Mutating a minibinder against ribosome hibernation promoting factor

The target is bacterial ribosome hibernation promoting factor.

Target sequence: MKIKVTSRRIELSEDMKGRATMEIEKLGRFFDNIISASLVLTQDKHRFDGELTMNVSRSNLVAKASTEDMFATIEEVTDKMAAQLKKHKEKIKDRKQKGVASKKAKVELTTSVDDVEL

Starting binder sequence: HPNLVPFNEEQEDLHYAFLYELYELGEAFSEAESEDEIFIAVQRHLGKILRAMGEVLEALPPEDREQVFNEMAQNFVNAVDMARRRLAQ

The two are predicted to dock like this:
Amino acid sequence: MKIKVTSRRIELSEDMKGRATMEIEKLGRFFDNIISASLVLTQDKHRFDGELTMNVSRSNLVAKASTEDMFATIEEVTDKMAAQLKKHKEKIKDRKQKGVASKKAKVELTTSVDDVEL
Amino acid sequence: HPNLVPFNEEQEDLHYAFLYELYELGEAFSEAESEDEIFIAVQRHLGKILRAMGEVLEALPPEDREQVFNEMAQNFVNAVDMARRRLAQ
């Protein structure tokens, strides 16, 4: 997984970058198909905004959080992303079952048509 | 994500079946405690993964097959590399 942490209107310490990277790397423990992650952190007055984008094969997932504490924003945005990754896994499982059933139904229909036509 | 081959509904469903086989491999990787166990997991799952890849490619026009194959192969390589890096830490 390629991880990029970017800031706007704030300067990130190495400690903040390290903490953000660590939280994002924890998401990789749930999913081996994460290609890249990009976290953008910004300050808006007394709030710290985070937007985490993750590329998971042919899907882009986006999570956003806003709190009065930078580390809390990082934790909340990664927690929201973990929930989205879980839903994405469930979608994979459900769509896989649908795809197999559809292929079997198509093959059975084609076979029946061929058997009738002599 | 520029230059992705768009999928119709059948192709997308078949591609999800490939992603599911990668998910099953990833679960086996999570239990691996050595590089040997990673390669054993690959050996056990490779046939299913290759079959799922073949079904996606068969549903595609010939001109799109190389690009989509490279995409799926890169997803597989990335999964193996992530598991090996996790063990090296």
């Amino acid at each position: 997984m390629k991880i990029k942490v970017t800031s706007r209107r704030i300067e990130l310490s190495e400690d903040m970058k390290g903490r953000a990277t660590m939280e994002i790397e924890k998401l990789g423990r749930f999913f081996d198909n994460i290609i890249s992650a990009s976290l953008v952190l910004t300050q808006d007055k007394h709030r710290f905004d985070g937007e985490l984008t993750m590329n998971v094969s042919r899907s882009n997932l986006v999570a956003k959080a806003s709190t009065e504490d930078m580390f809390a924003t990082i934790e909340e945005v990664t927690d929201k992303m973990a929930a989205q990754l879980k839903k994405h896994k469930e979608k994979i499982k459900d769509r896989k079952q649908k795809g197999v059933a559809s292929k079997k139904a198509k093959v059975e229909l084609t076979t029946s048509v061929d058997d009738v036509e002599l | 994500h520029p230059n992705l081959v768009p999928f119709n509904e059948e192709q997308e469903d078949l591609h999800y079946a490939f992603l599911y086989e990668l998910y099953e491999l990833g679960e086996a990787f999570s239990e691996a405690e050595s590089e040997d166990e990673i390669f054993i997991a690959v050996q056990r799952h490779l046939g299913k993964i290759l079959r799922a890849m073949g079904e996606v490619l068969e549903a595609l026009p010939p001109e799109d097959r190389e690009q989509v194959f490279n995409e799926m192969a890169q997803n597989f390589v990335n999964a193996v590399d992530m598991a090996r890096r996790r063990l090296a830490q």

All structures and binding effects described here were computed rather than measured, and they may be mistaken.

The first trial, Y23H in the binder's first helix, was predicted to be deleterious. Y23 had packed against K89 and K93 on a target helix, but with histidine the model could not place the binder reliably. A smaller, more polar ring may be a poor partner for the hydrocarbon stems of these lysines. The starting design remained the running best.

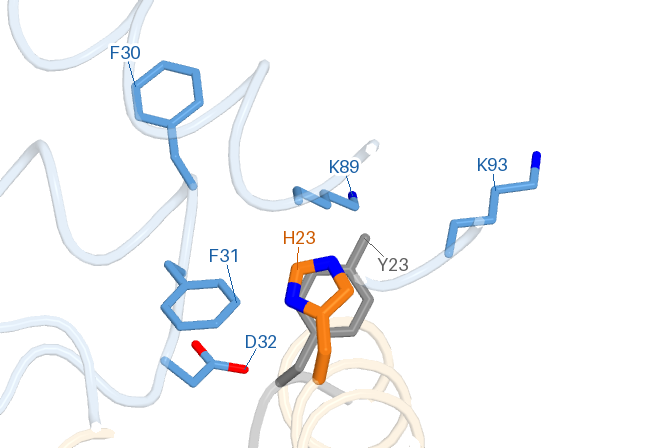
Y23H, with the old side chain in gray, the new one in orange, and target residues including F31, K89 and K93 in blue. Throughout, dashed lines are the polar contacts of just the one model drawn; the discussion ignores those that don't recur across predictions.

A17W, in the same helix, made the design less likely to bind, by the model, and was dropped. The alanine had only grazed target K96. Tryptophan may have been too bulky here, but the complex was too uncertain to show a cause.

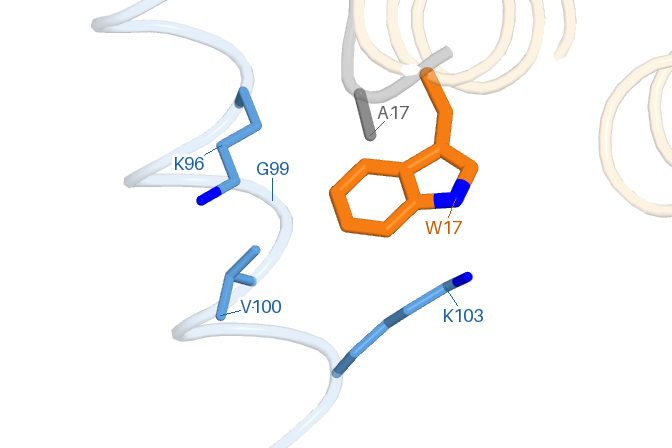
A17W beside target K96, G99, V100 and K103.

Y23L was strongly favored by the calculation and became the running best. Leucine kept the tyrosine's packing on target K89 and K93 and also reached F31 in a target loop. Although lysine ends in a charge, its stem is greasy, and a compact nonpolar side chain probably fits against these stems better than either ring did.

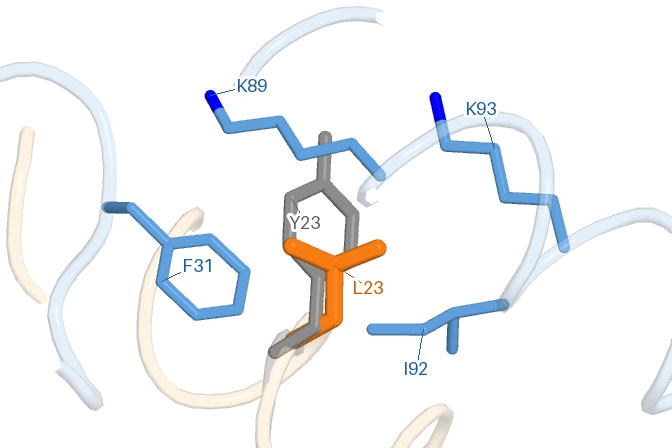
Y23L among target F31, K89, I92 and K93.

The next trial paired Y16M in the first helix with R86A in the third, giving a much poorer predicted binder that was discarded. Methionine still lay against target I92 and R95 but lost the tyrosine's hydrogen bond and packing with K91. Alanine gave up the arginine's salt bridge to target D32 and its hydrogen bond to the G28 backbone. Either loss could have mattered, and the trial could not separate them.

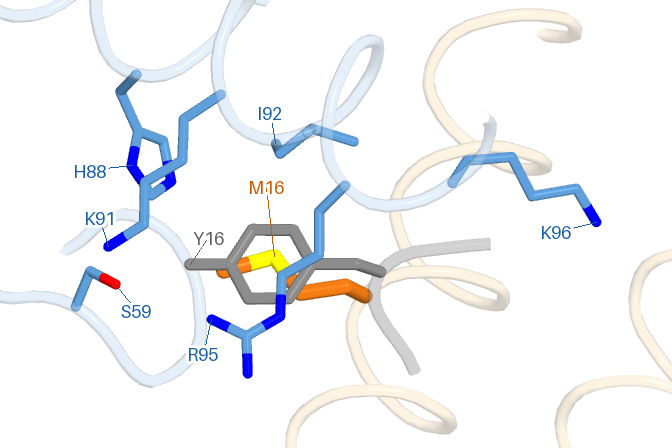
Y16M with target K91, I92, R95 and their neighbors.

H15W in the first helix and R51E in the second were together predicted to be beneficial, and both entered the running best. Tryptophan packed on target loop residue R58, as histidine had, perhaps offering the arginine a broader face. Position 51 had no stable target contact in either form, though glutamate might suit a target surface this positively charged. Elsewhere, binder N75 gained a hydrogen bond to target N33, while binder N78 bonded to the M1 backbone and packed on I35. Neither mutation could be credited alone.

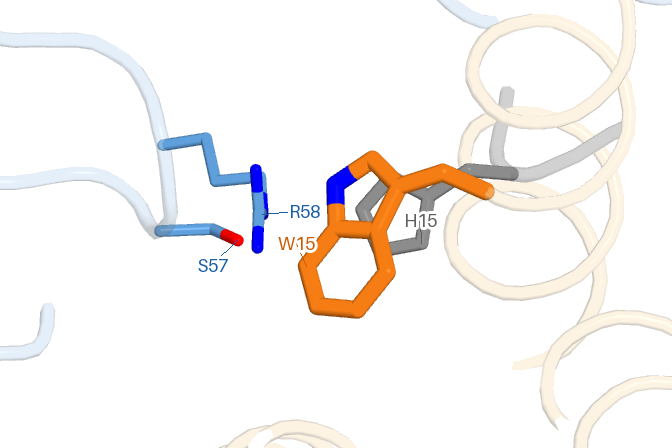
H15W next to target S57 and R58.

With Y20Q in the first helix, the design was expected to be a far weaker binder, so tyrosine stayed. Its ring had spanned target I92, K93 and K96, whereas glutamine touched only K96. Binder N78 and A79 also lost their contacts with target N33. A broad aromatic surface seems to cover this stretch of target helix in a way a slender polar chain cannot.

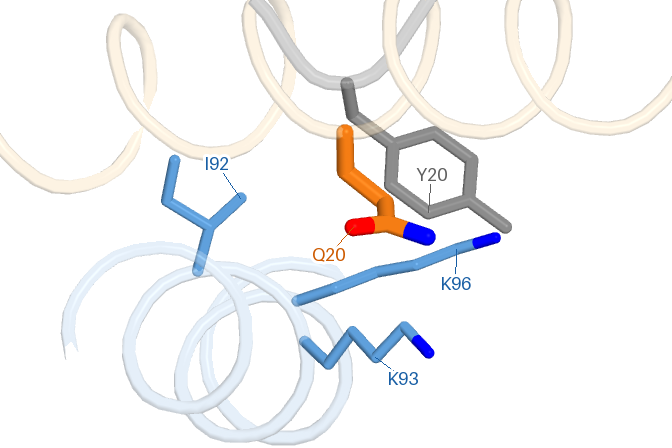
Y20Q facing target I92, K93 and K96.

N75E, in the third helix, was disfavored by the calculation and was not kept. Glutamate preserved the asparagine's hydrogen bonds to target N33 and S57 and added packing on S57. However, binder N78 lost its contacts with target M1 and I35, and binder A79 came away from N33. The longer, charged side chain may have held its own partners at its neighbors' expense.

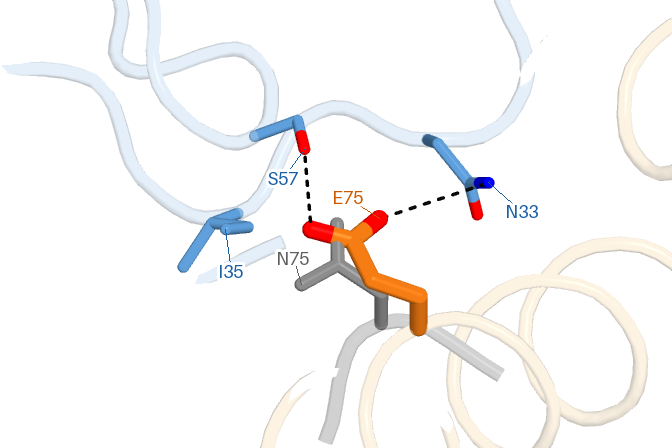
N75E with target N33, I35 and S57.

F7L, in the loop before the binder's first helix, was predicted to be neutral, leaving the running best unchanged. Leucine packed on target R58 just as phenylalanine had, and binder E12 gained a salt bridge to target R95. The contact at position 7 apparently did not require an aromatic ring.

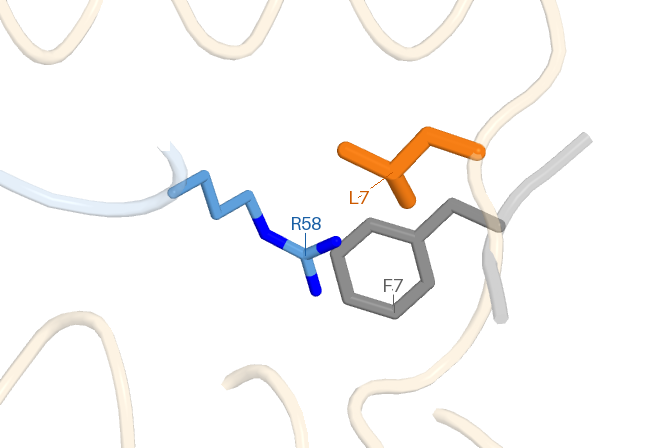
F7L beside target R58.

N75L gave a poorer predicted binder and was set aside. Leucine packed on target I35 and S57 but could not make the hydrogen bonds to N33 and S57. Binder N78 and A79 lost the same contacts as with glutamate. Since a charged and a nonpolar replacement had the same side effect, asparagine's small polar shape probably helps this part of the helix sit properly.

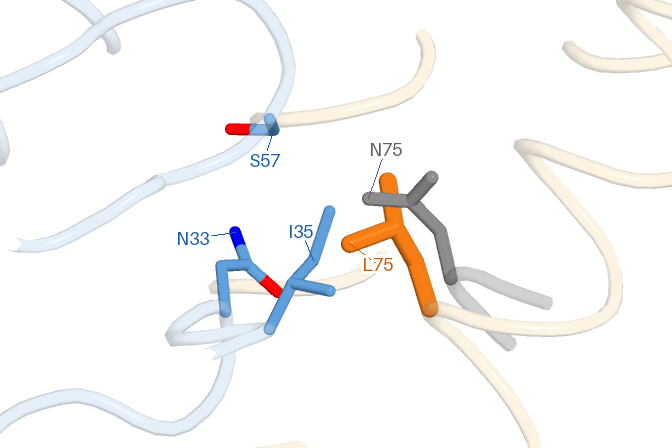
N75L with target N33, I35 and S57.

A79V, one turn further along the third helix, made the design more likely to bind, by the model, and joined the running best. Both residues packed on target N33, and valine's extra methyl groups plausibly filled the space more snugly. Farther away, binder E9 formed a salt bridge with target K98 and binder E55 packed on K103, so the benefit may not have been purely local.

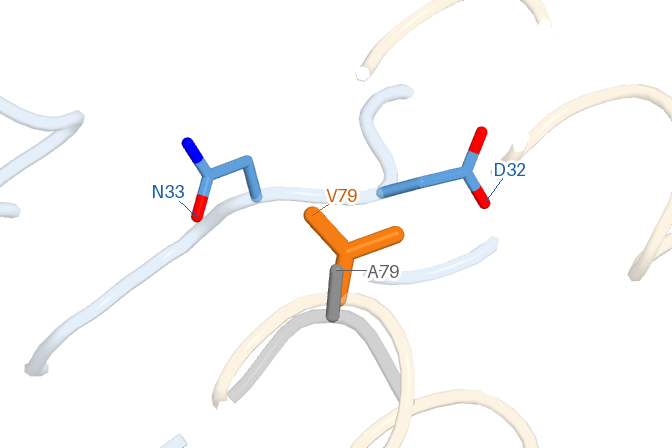
A79V near target D32 and N33.

N75E was then tried with V79 in place, was predicted to be strongly deleterious, and was dropped. Glutamate again hydrogen bonded to target N33 and S57, but binder N78 lost its bonds to N33 and the M1 backbone, and binder E27 lost its salt bridge to K89. A mutated residue can look well satisfied while the interface around it loosens.

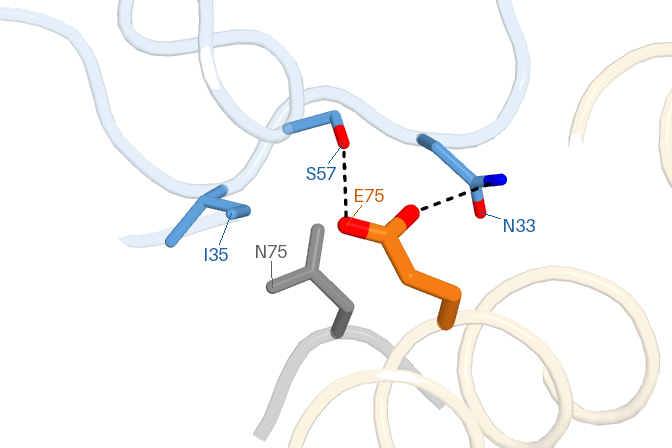
N75E in the V79 design, with target N33, I35 and S57.

D13N in the first helix, combined with R85E in the third, was expected to leave binding about the same, and neither was adopted. Asparagine replaced the aspartate's salt bridge to target R95 with a hydrogen bond and no longer packed on K98 and G99. Glutamate lost the arginine's links to target E25 and the M1 backbone. These contacts may have been dispensable, although opposing effects of the two mutations could also have canceled.

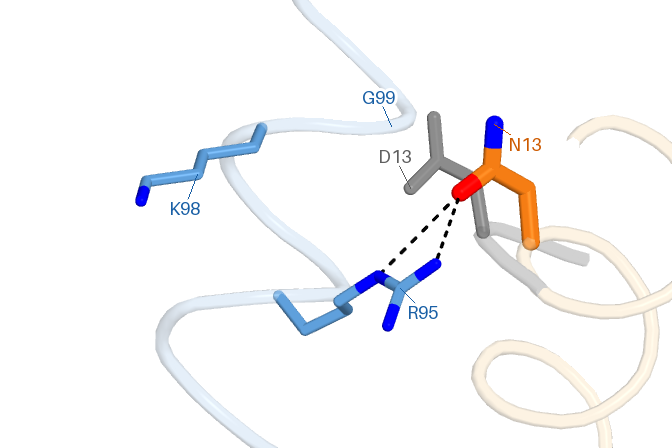
D13N alongside target R95, K98 and G99.

Y20R together with M82V, a mutation in the third helix, made the design far less likely to bind, by the model, and both were rejected. Arginine lost the tyrosine's packing on target K93 and K96 and merely brushed I92, perhaps repelled by the lysines. Methionine had nestled against target M1, D32, N33 and I34, while the shorter valine hardly reached D32. Binder N78 also lost hydrogen bonds. The outcome agreed with Y20Q, but the share due to each mutation was unknown.

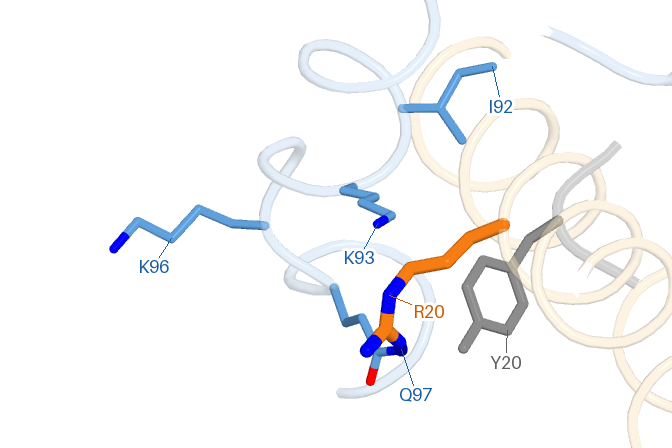
Y20R with target I92, K93, K96 and Q97.

The reversion L23Y was expected to be a weaker binder, so leucine was retained. Both side chains packed on target K89 and K93, and neither held F31 in this comparison, making that contact unlikely to be the whole reason for leucine's advantage. With tyrosine, binder E27 sat close to the like-charged target D32, and binder M82 lost its packing on M1. The larger ring may have shifted the binder into a less comfortable position.

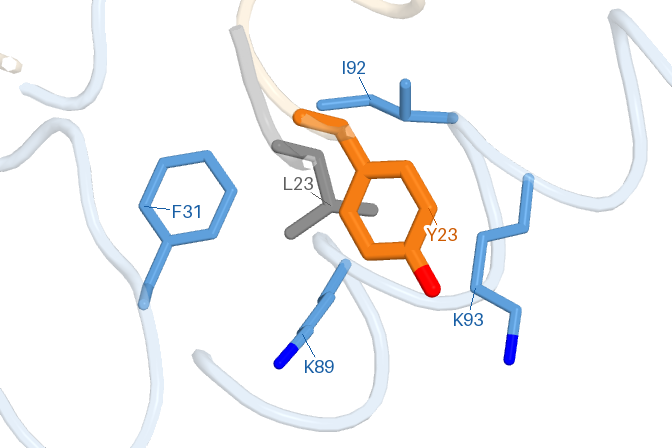
L23Y among target F31, K89, I92 and K93.

F7L, retried on the design containing V79, was neither favored nor disfavored by the calculation, and phenylalanine stayed. Leucine again packed on target R58. Binder E12 and E21 gained salt bridges to target R95 and K96, a reminder that extra salt bridges on an exposed surface need not improve a prediction.

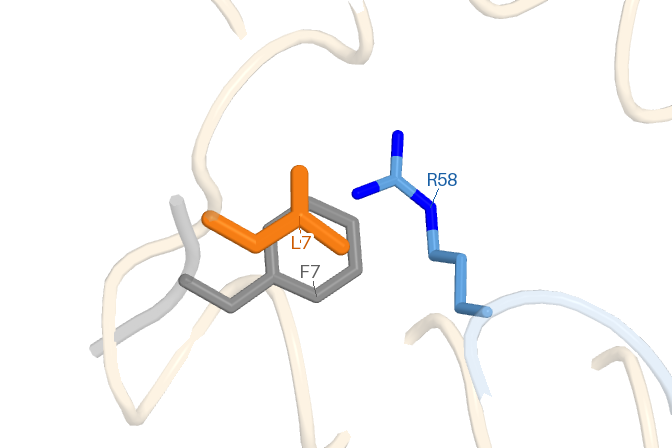
F7L in the V79 design, beside target R58.

L19Q, in the first helix, was predicted to be neutral and was not carried forward. Glutamine kept the leucine's packing on target I92 and added a hydrogen bond to N33. Meanwhile, binder E27 and R85 lost their salt bridges to target K89 and E25, so gains and losses may have balanced.

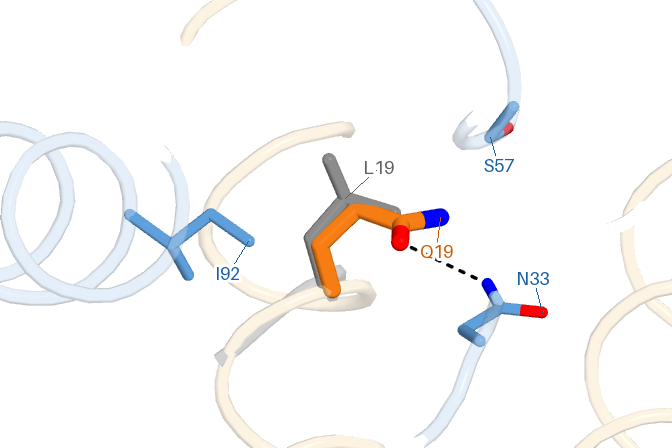
L19Q with target N33, S57 and I92.

E55D, in the second helix, gave an equally good predicted binder, and the running best stood. The shorter aspartate kept the salt bridge to target K103 but no longer packed against it, suggesting that this packing contributed little.

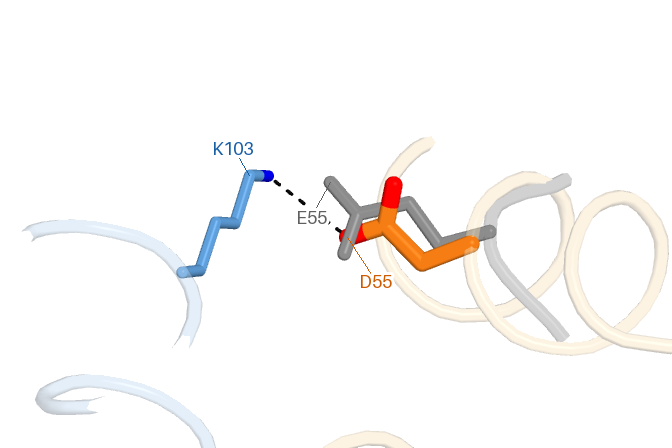
E55D next to target K103.

L4E, in the binder's opening loop, made the design no more or less likely to bind, by the model, and was not adopted. Glutamate packed on target R58 as leucine had, without forming a salt bridge, while binder E9 lost its bridge to K98. Placing opposite charges close together did not guarantee that they would pair.

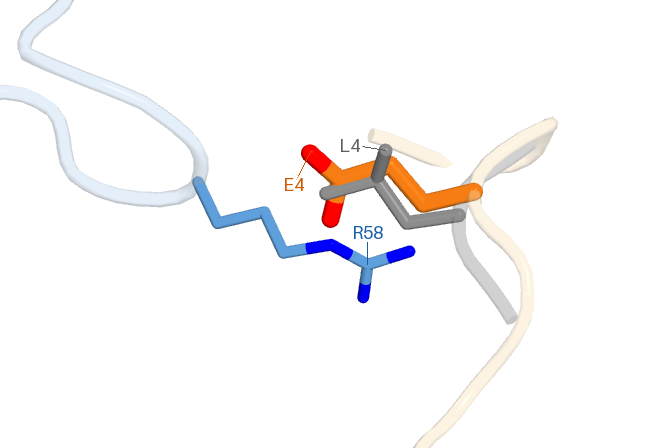
L4E beside target R58.

The overall best design carried H15W, Y23L, R51E and A79V. It was expected to be a much stronger binder than the starting design, and its interface was modeled with confidence.

Final binder sequence: HPNLVPFNEEQEDLWYAFLYELLELGEAFSEAESEDEIFIAVQRHLGKILEAMGEVLEALPPEDREQVFNEMAQNFVNVVDMARRRLAQ

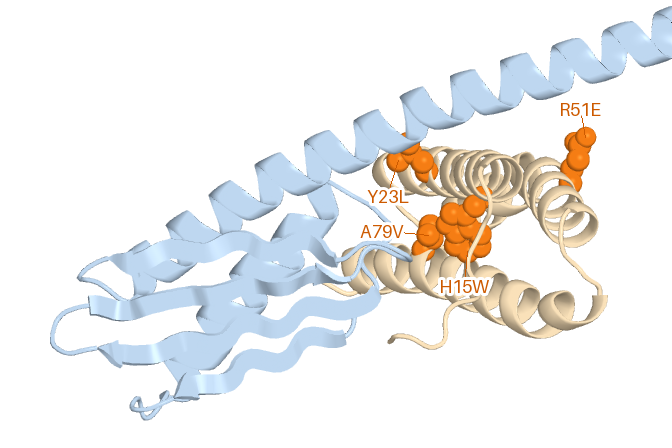
The whole final complex, with the target in pale blue, the binder in pale orange, and side chains that differ from the start as orange spheres.

Against this target, the predictions favor a first helix that lays nonpolar surface along the target helix from K89 to K96. Binder position 23 did best with compact leucine and position 20 with broad tyrosine. Y16 both packed and hydrogen bonded there, though it was never changed alone, and position 19 accepted leucine or glutamine. Acidic binder residues E9, D13, E27 and E55 met the surrounding positive charges, but individual salt bridges often came and went with little predicted effect.

On the binder's third helix, the predictions favor asparagine at 75 for target N33 and S57, valine at 79 against N33, and an undisturbed N78, whose contacts slipped in several disfavored designs. The long M82 and the D32-pairing R86 appear worth keeping, although each was tested only alongside another mutation. Around target R58, the favored design used W15, which arrived with E51, while position 7 accepted phenylalanine or leucine and position 4 leucine or glutamate.

The calculations argue against histidine or tyrosine at binder position 23, tryptophan at 17, flexible polar replacements for Y20, and glutamate or leucine at 75. Above all, they favor side chains that fit their own site while leaving their neighbors' contacts intact.